Designing a minibinder against a Mesorhizobium DUF2283 protein

A lone phenylalanine sits in a loop at the edge of our binding site, which also spans several strands and a helix. The target is a DUF2283 domain-containing protein from Mesorhizobium sp. 131-2-5.

Target sequence: MGEAIKHKNKAAPFVPTEIHVGTAADDTGVIGVLSIHTTEGLVEIALDLHSADAIVSAVHEIRSKLEPTGP

Starting binder, 80 residues: SERRERILRAVKELVELIKAEFGLNADVEVEPIELSDDAFYPKRVYVEPVYDDNGKVRAIRIILEDENGNTATLLIRLKD

Computed backbone of the complex, before any changes:
């Protein structure tokens, strides 16, 4: 019924070349910002504490899975 | 503010991870950033490996999903 467009924005992945992080103010107060320069242009990601922590956790998780370099 | 500092700390930790593991240029802006109307507000974050033709991991894909199910996907190559 409303499922015909569940994947409506399957854009090609952005390839980051440079990342700037900082803060901005919005209606809710201070938020985090990832300003990502990509091969396709500038992508801006707005983060609250929850989503910022989620990204950090996800990167830590995949790093530990990819190639354990030791022992 | 305390909220600003906590957000900055989390984001800075992400930046340092990306620099160390993936070799990307990254820094922290001291001045507030002006956020455009097209900014993406993720609710969920997924990370998955990307394999080359030999089955070796060459990159990671970070998938950001907003509350409506729209996604933004970042492809970050592993550091040589």
């Amino acid at each position: 019924m409303g499922e015909a467009i569940k994947h409506k924005n399957k854009a090609a992945p952005f390839v980051p070349t440079e990342i700037h992080v900082g803060t901005a103010a919005d209606d809710t107060g201070v938020i985090g910002v990832l300003s990502i320069h990509t091969t396709e242009g500038l992508v801006e990601i707005a983060l609250d504490l929850h989503s910022a922590d989620a990204i950090v956790s996800a990167v830590h998780e995949i790093r530990s899975k990819l190639e354990p370099t030791g022992p | 503010s305390e909220r600003r500092e906590r957000i900055l700390r989390a984001v800075k930790e992400l930046v340092e991870l990306i620099k160390a593991e993936f070799g990307l240029n990254a820094d922290v802006e001291v001045e507030p950033i002006e956020l455009s109307d097209d900014a993406f507000y993720p609710k969920r974050v997924y990370v998955e490996p990307v394999y080359d033709d030999n089955g070796k991991v060459r990159a990671i894909r970070i998938i950001l999903e907003d509350e409506n199910g729209n996604t933004a996907t970042l492809l970050i190559r592993l550091k040589d």

Every structure here is computed, and every verdict on binding comes from a prediction, not a measurement. Swaps are always in the binder, and each trial is made on, and compared with, the best design so far.

1. Q: What do A10K, N25K and I76F do? Helix residue A10 grazes target A52, D53 and V56, loop residue N25 pairs backbones with target I19, and strand residue I76 touches target P16. A: Computed binding goes up, and all three are kept. K10 forms a salt bridge with target D53, K25 adds target E18, and F76 also reaches target I19. Complementary charge and added hydrophobic contact could both contribute.

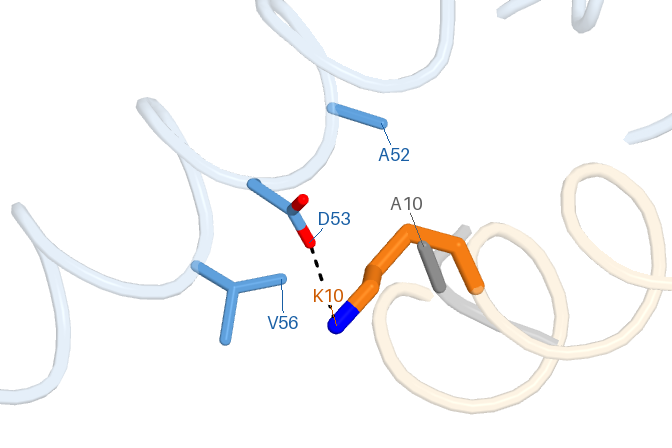
A10K beside target A52, D53 and V56, with the old side chain gray, the new one orange and target residues blue. Each close-up shows one of several predicted models, with close polar atoms joined by dashes; a bond that most other predictions lack is treated as absent in the text.

2. Q: How about R4K, L24G and E34A? Helix residue R4 rests on target V30. In the loops, L24 lies against target P16 and T17, and E34 brushes target E44. A: The modelled interaction gets weaker. K4 and A34 behave like their predecessors, but G24 holds no lasting contact. Removing leucine's bulk and loosening the loop is a plausible cause, though not isolated.

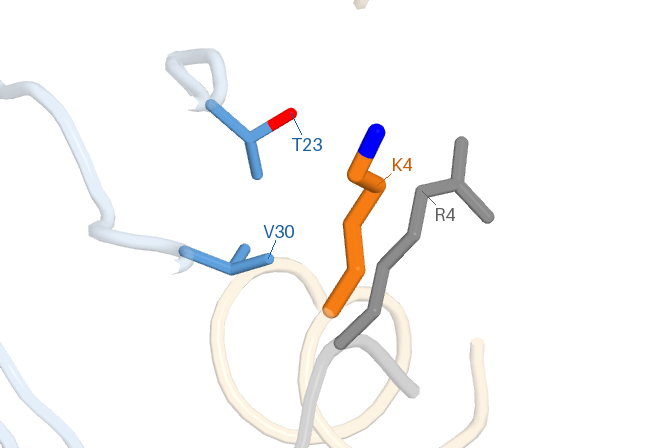
R4K with target T23 and V30.

3. Q: What happens with K25R and F40M? K25 touches target E18, and both loop residues make backbone hydrogen bonds, K25 to target I19 and F40 to target E44 and A46. A: Predicted affinity holds steady, so neither is adopted. The contacts persist, probably because backbone bonds depend little on the side chain.

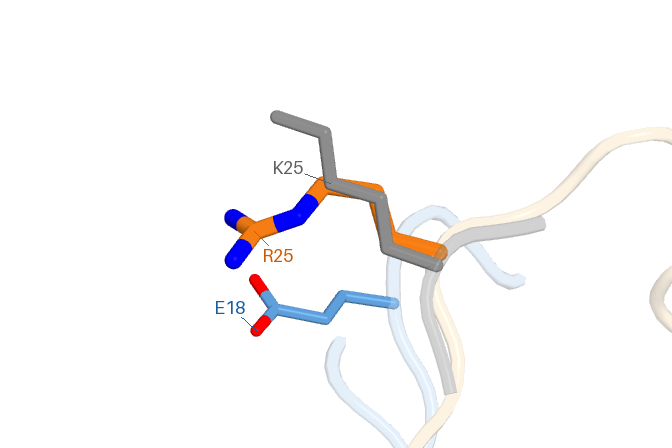
K25R next to target E18.

4. Q: And R3I, E21L and I60L? On the helix, R3 hydrogen-bonds to target T28 and V30, and E21 forms a salt bridge with target R63. Strand residue I60 meets target I62. A: The prediction is about level. I3 only skims target V30, while L21 and L60 keep their partners. The lost polar bonds may be worth little, since water competes for such groups.

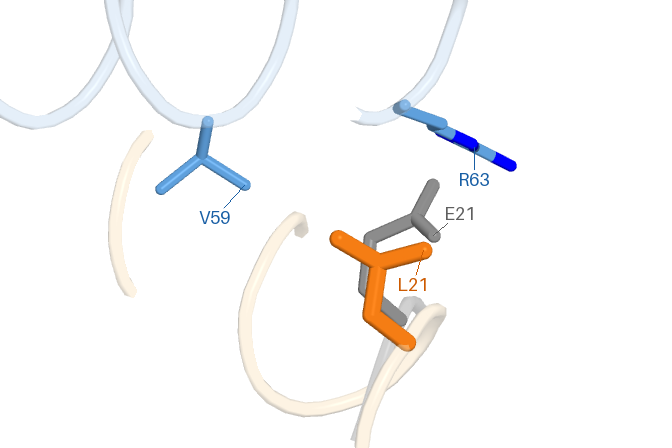
E21L with target V59 and R63.

5. Q: What does L14I do, where the binder's helix leans on target I55 and V56? A: Computed binding barely moves, and leucine stays. Isoleucine, equally large and hydrophobic, touches the same pair.

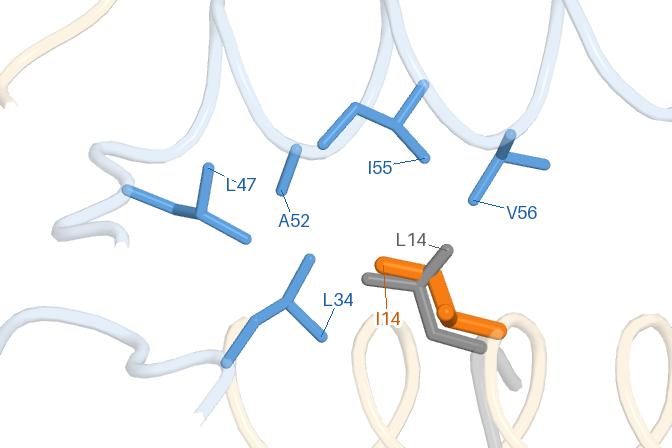
L14I among target L34, L47, A52, I55 and V56.

6. Q: What about V57I, in a loop touching target L66? A: There is no clear predicted change, so it is set aside. The extra carbon finds no new partner.

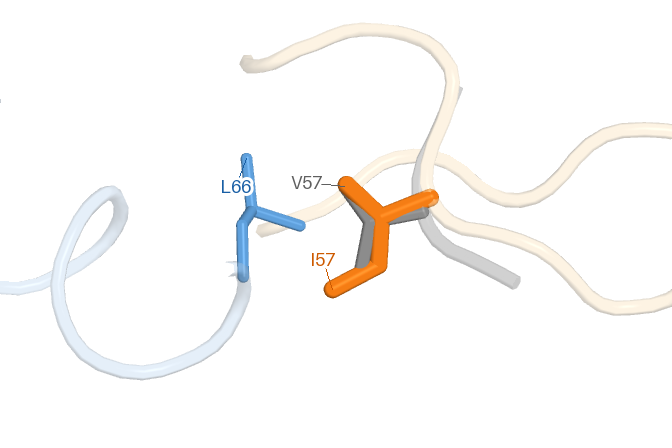
V57I beside target L66.

7. Q: How do L17E, F22W and L64A fare? On the helix, L17 covers target V56 and V59, and F22 grazes target V59. Strand residue L64 sits against target I45 and I55. A: They come out behind in the prediction. E17 hydrogen-bonds to target H60 and W22 presses on target V59, but E17 gives up both valines and A64 hardly reaches target I45. Lost hydrophobic packing probably outweighs the additions.

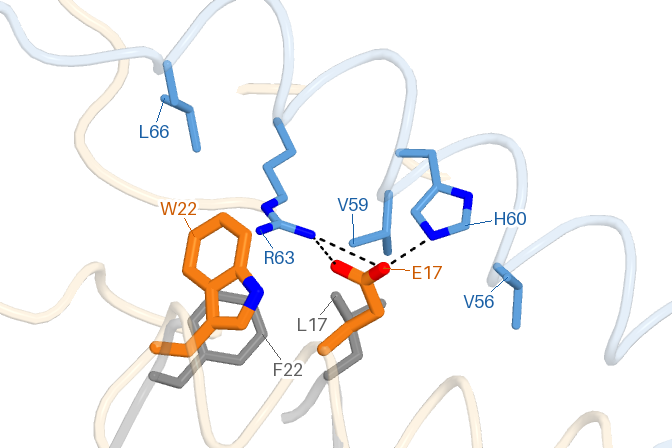
L17E and F22W with target V56, V59, H60, R63 and L66.

8. Q: What comes of P49Y, on a strand where proline touches target I62? A: The modelled interaction is about as strong as before, and proline stays. Tyrosine also reaches target K65, but binder V47 loses target I62, so the changes may cancel.

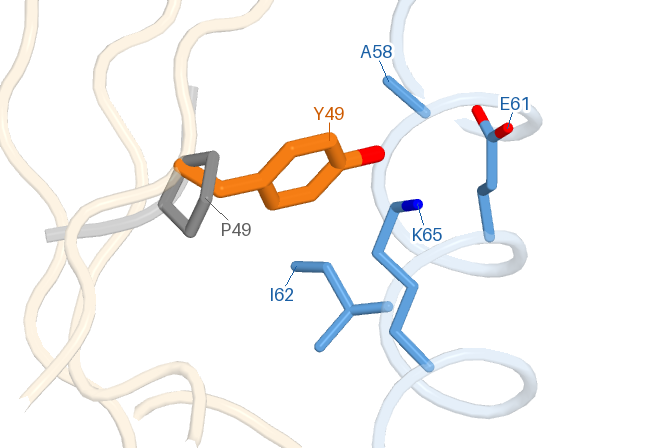
P49Y near target A58, E61, I62 and K65.

9. Q: What about L24F, A26M and V47F? L24 contacts target P16 and T17, while strand residues A26 and V47 meet target I19 and target A58 and I62, respectively. A: The result is a predicted loss. F24 trades target T17 for I19, M26 stays on target I19, and F47 adds target E61. Binder D27 and E29 lose contacts with target H20, hinting that the extra bulk disturbs the neighboring strand.

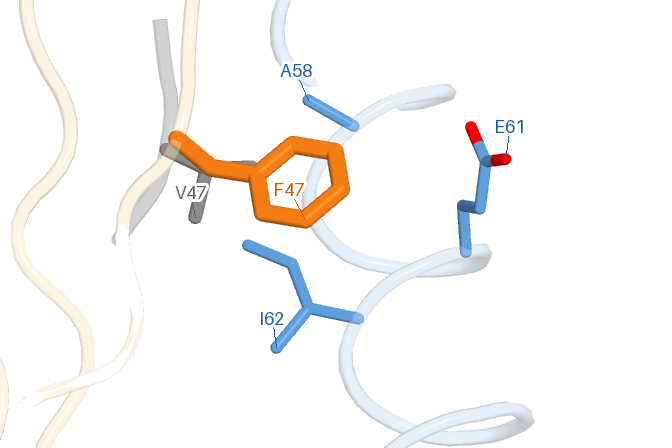
V47F against target A58, E61 and I62.

10. Q: What follows from F22Y and A39I? F22 only brushes target V59, as loop residue A39 does target E44. A: Computed binding goes down. Y22 remains marginal, while I39 contacts target V33, E44, I45 and A46. Binder L35 loses target V33, so crowding is possible, but the contacts don't settle the cause.

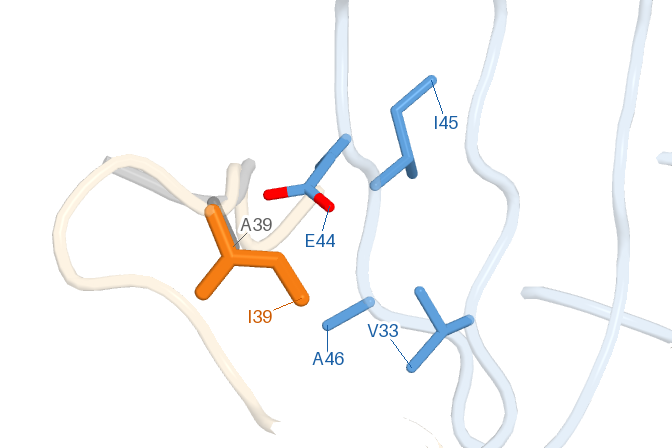
A39I with target V33, E44, I45 and A46.

11. Q: How do V45A and N68S compare? Strand residue V45 touches target A54 and I55, and loop residue N68 has no regular partner. A: The prediction calls it a draw, so neither is kept. Alanine still reaches both partners, suggesting a small side chain suffices, and S68 remains unengaged.

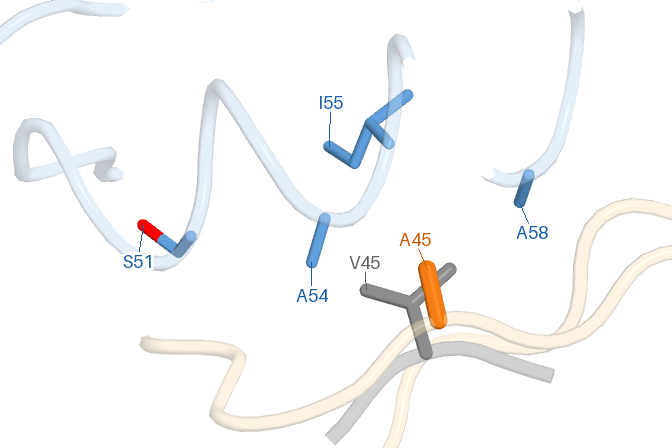
V45A near target S51, A54, I55 and A58.

12. Q: What do E21K and L35V do? E21 pairs with target R63, and loop residue L35 touches target A24, I31, V33 and E44. A: Predicted affinity is much the same. V35 loses only target E44, while K21 sets positive charge beside target R63. As in trial 4, that salt bridge looks dispensable.

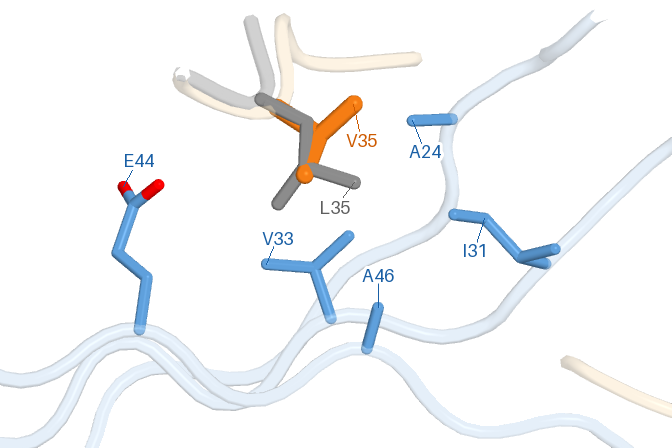
L35V among target A24, I31, V33, E44 and A46.

13. Q: And L35E, S36V and N70Q? L35 occupies that same patch, neighboring S36 hydrogen-bonds to target E44, and strand residue N70 makes no lasting contact. A: Computed binding is essentially unchanged, and the swaps are dropped. E35 disengages, V36 exchanges its hydrogen bonds for contact with target V33, and Q70 stays free. This part of the loop seems adaptable.

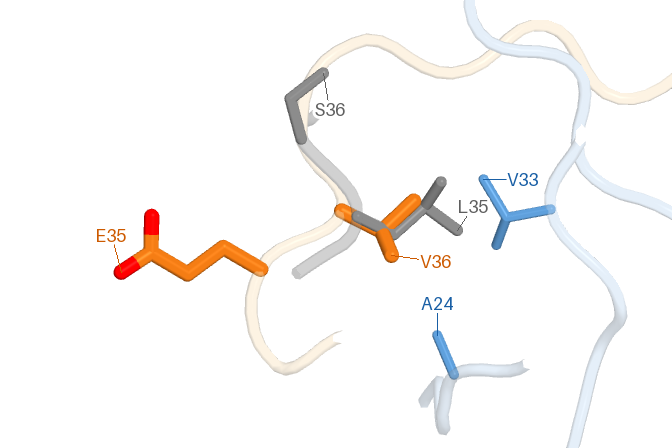
L35E and S36V with target A24 and V33, the old binder overlaid on the new pose.

14. Q: What happens when V11M joins P49Y? Helix residue V11 touches target V21, and P49 touches target I62. A: The pair comes out ahead in the prediction and is carried forward. M11 extends to target G32 and L47, and Y49 to target E61 and K65. Since P49Y alone was neutral, methionine's long, flexible chain probably matters, whether by itself or with the tyrosine.

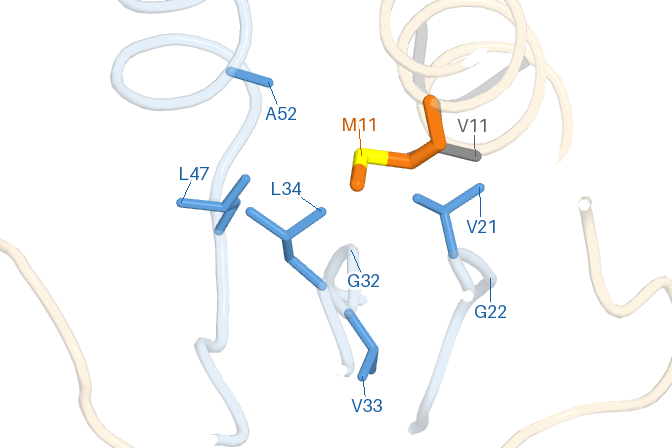
V11M with target V21, G22, G32, V33, L34, L47 and A52.

15. Q: What does L14I do on this background, with L14 still against target I55 and V56? A: Predicted affinity is higher, and isoleucine is kept. Its partners are unchanged, so they don't explain the difference from trial 5. Perhaps its branching fits better with M11 one helical turn away.

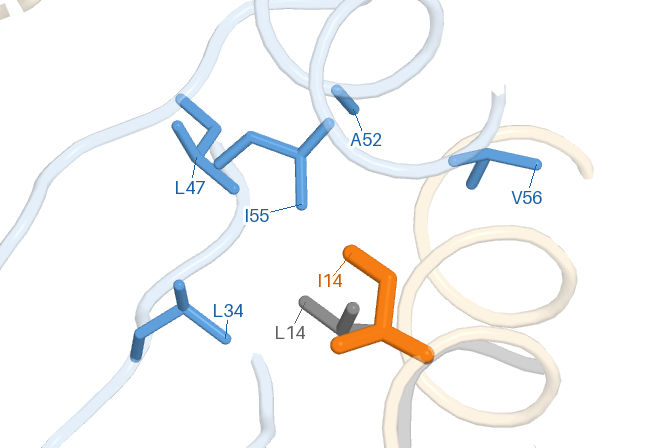
L14I surrounded by target L34, L47, A52, I55 and V56.

16. Q: How about L17V and A72V? L17 now touches target V59, H60 and R63, while strand residue A72 has no steady partner. A: The modelled interaction gets stronger, and both are kept. V17 retains target V59 and R63, and V72 meets target F14. Covering that ring while keeping position 17 hydrophobic may help, though neither swap is tested alone.

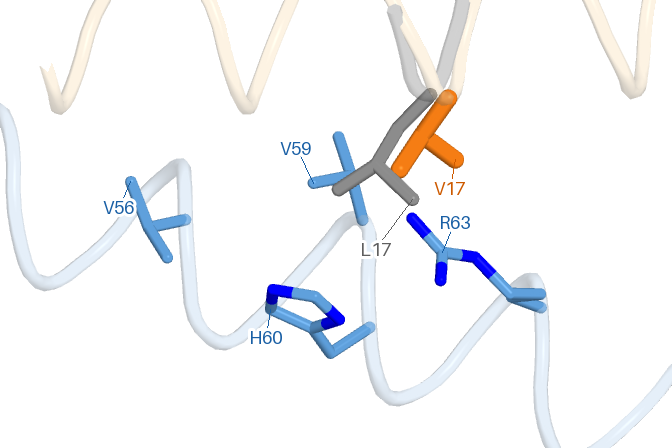
L17V with target V56, V59, H60 and R63.

The best design overall comes from trial 16 and carries A10K, M11 from V11M, L14I, L17V, N25K, P49Y, A72V and I76F. Its predicted binding is far stronger than the start's, and its interface is modelled with confidence.

Final sequence: SERRERILRKMKEIVEVIKAEFGLKADVEVEPIELSDDAFYPKRVYVEYVYDDNGKVRAIRIILEDENGNTVTLLFRLKD

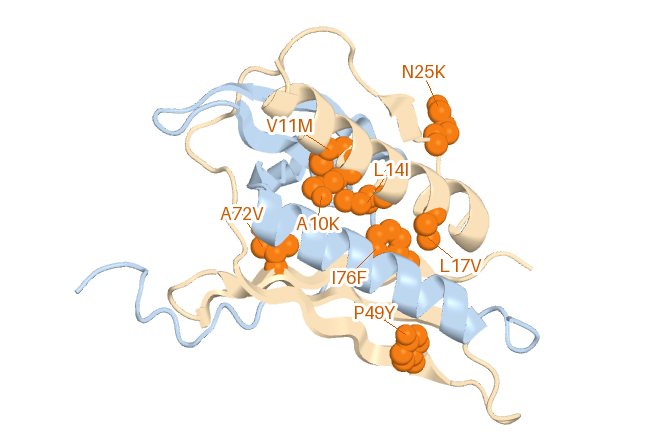
The final complex, with the target pale blue, the binder pale orange and side chains that differ from the start as orange spheres.

So what does this target want? The predictions favor a hydrophobic face on the binder's helix: long M11 reaching target V21 and L47, branched I14 on target I55 and V56, and compact V17 on target V59. Alongside, K10 complements target D53. On the binder's strands, they favor L64 against target I45 and I55, V72 on target F14, and F76 on target P16 and I19, with much of this evidence coming from grouped swaps.

Backbone hydrogen bonds frame that packing, joining binder positions 25, 27 and 29 to target I19 and V21, position 40 to target E44 and A46, and positions 73 and 75 to target F14. Binder positions 21, 35, 36 and 45 appear tolerant.

The predictions disfavor combinations that strip side chains from binder L24 or L64, put an acid at 17, or add bulk at 22, 24, 26, 39 or 47, although none of these can be blamed individually.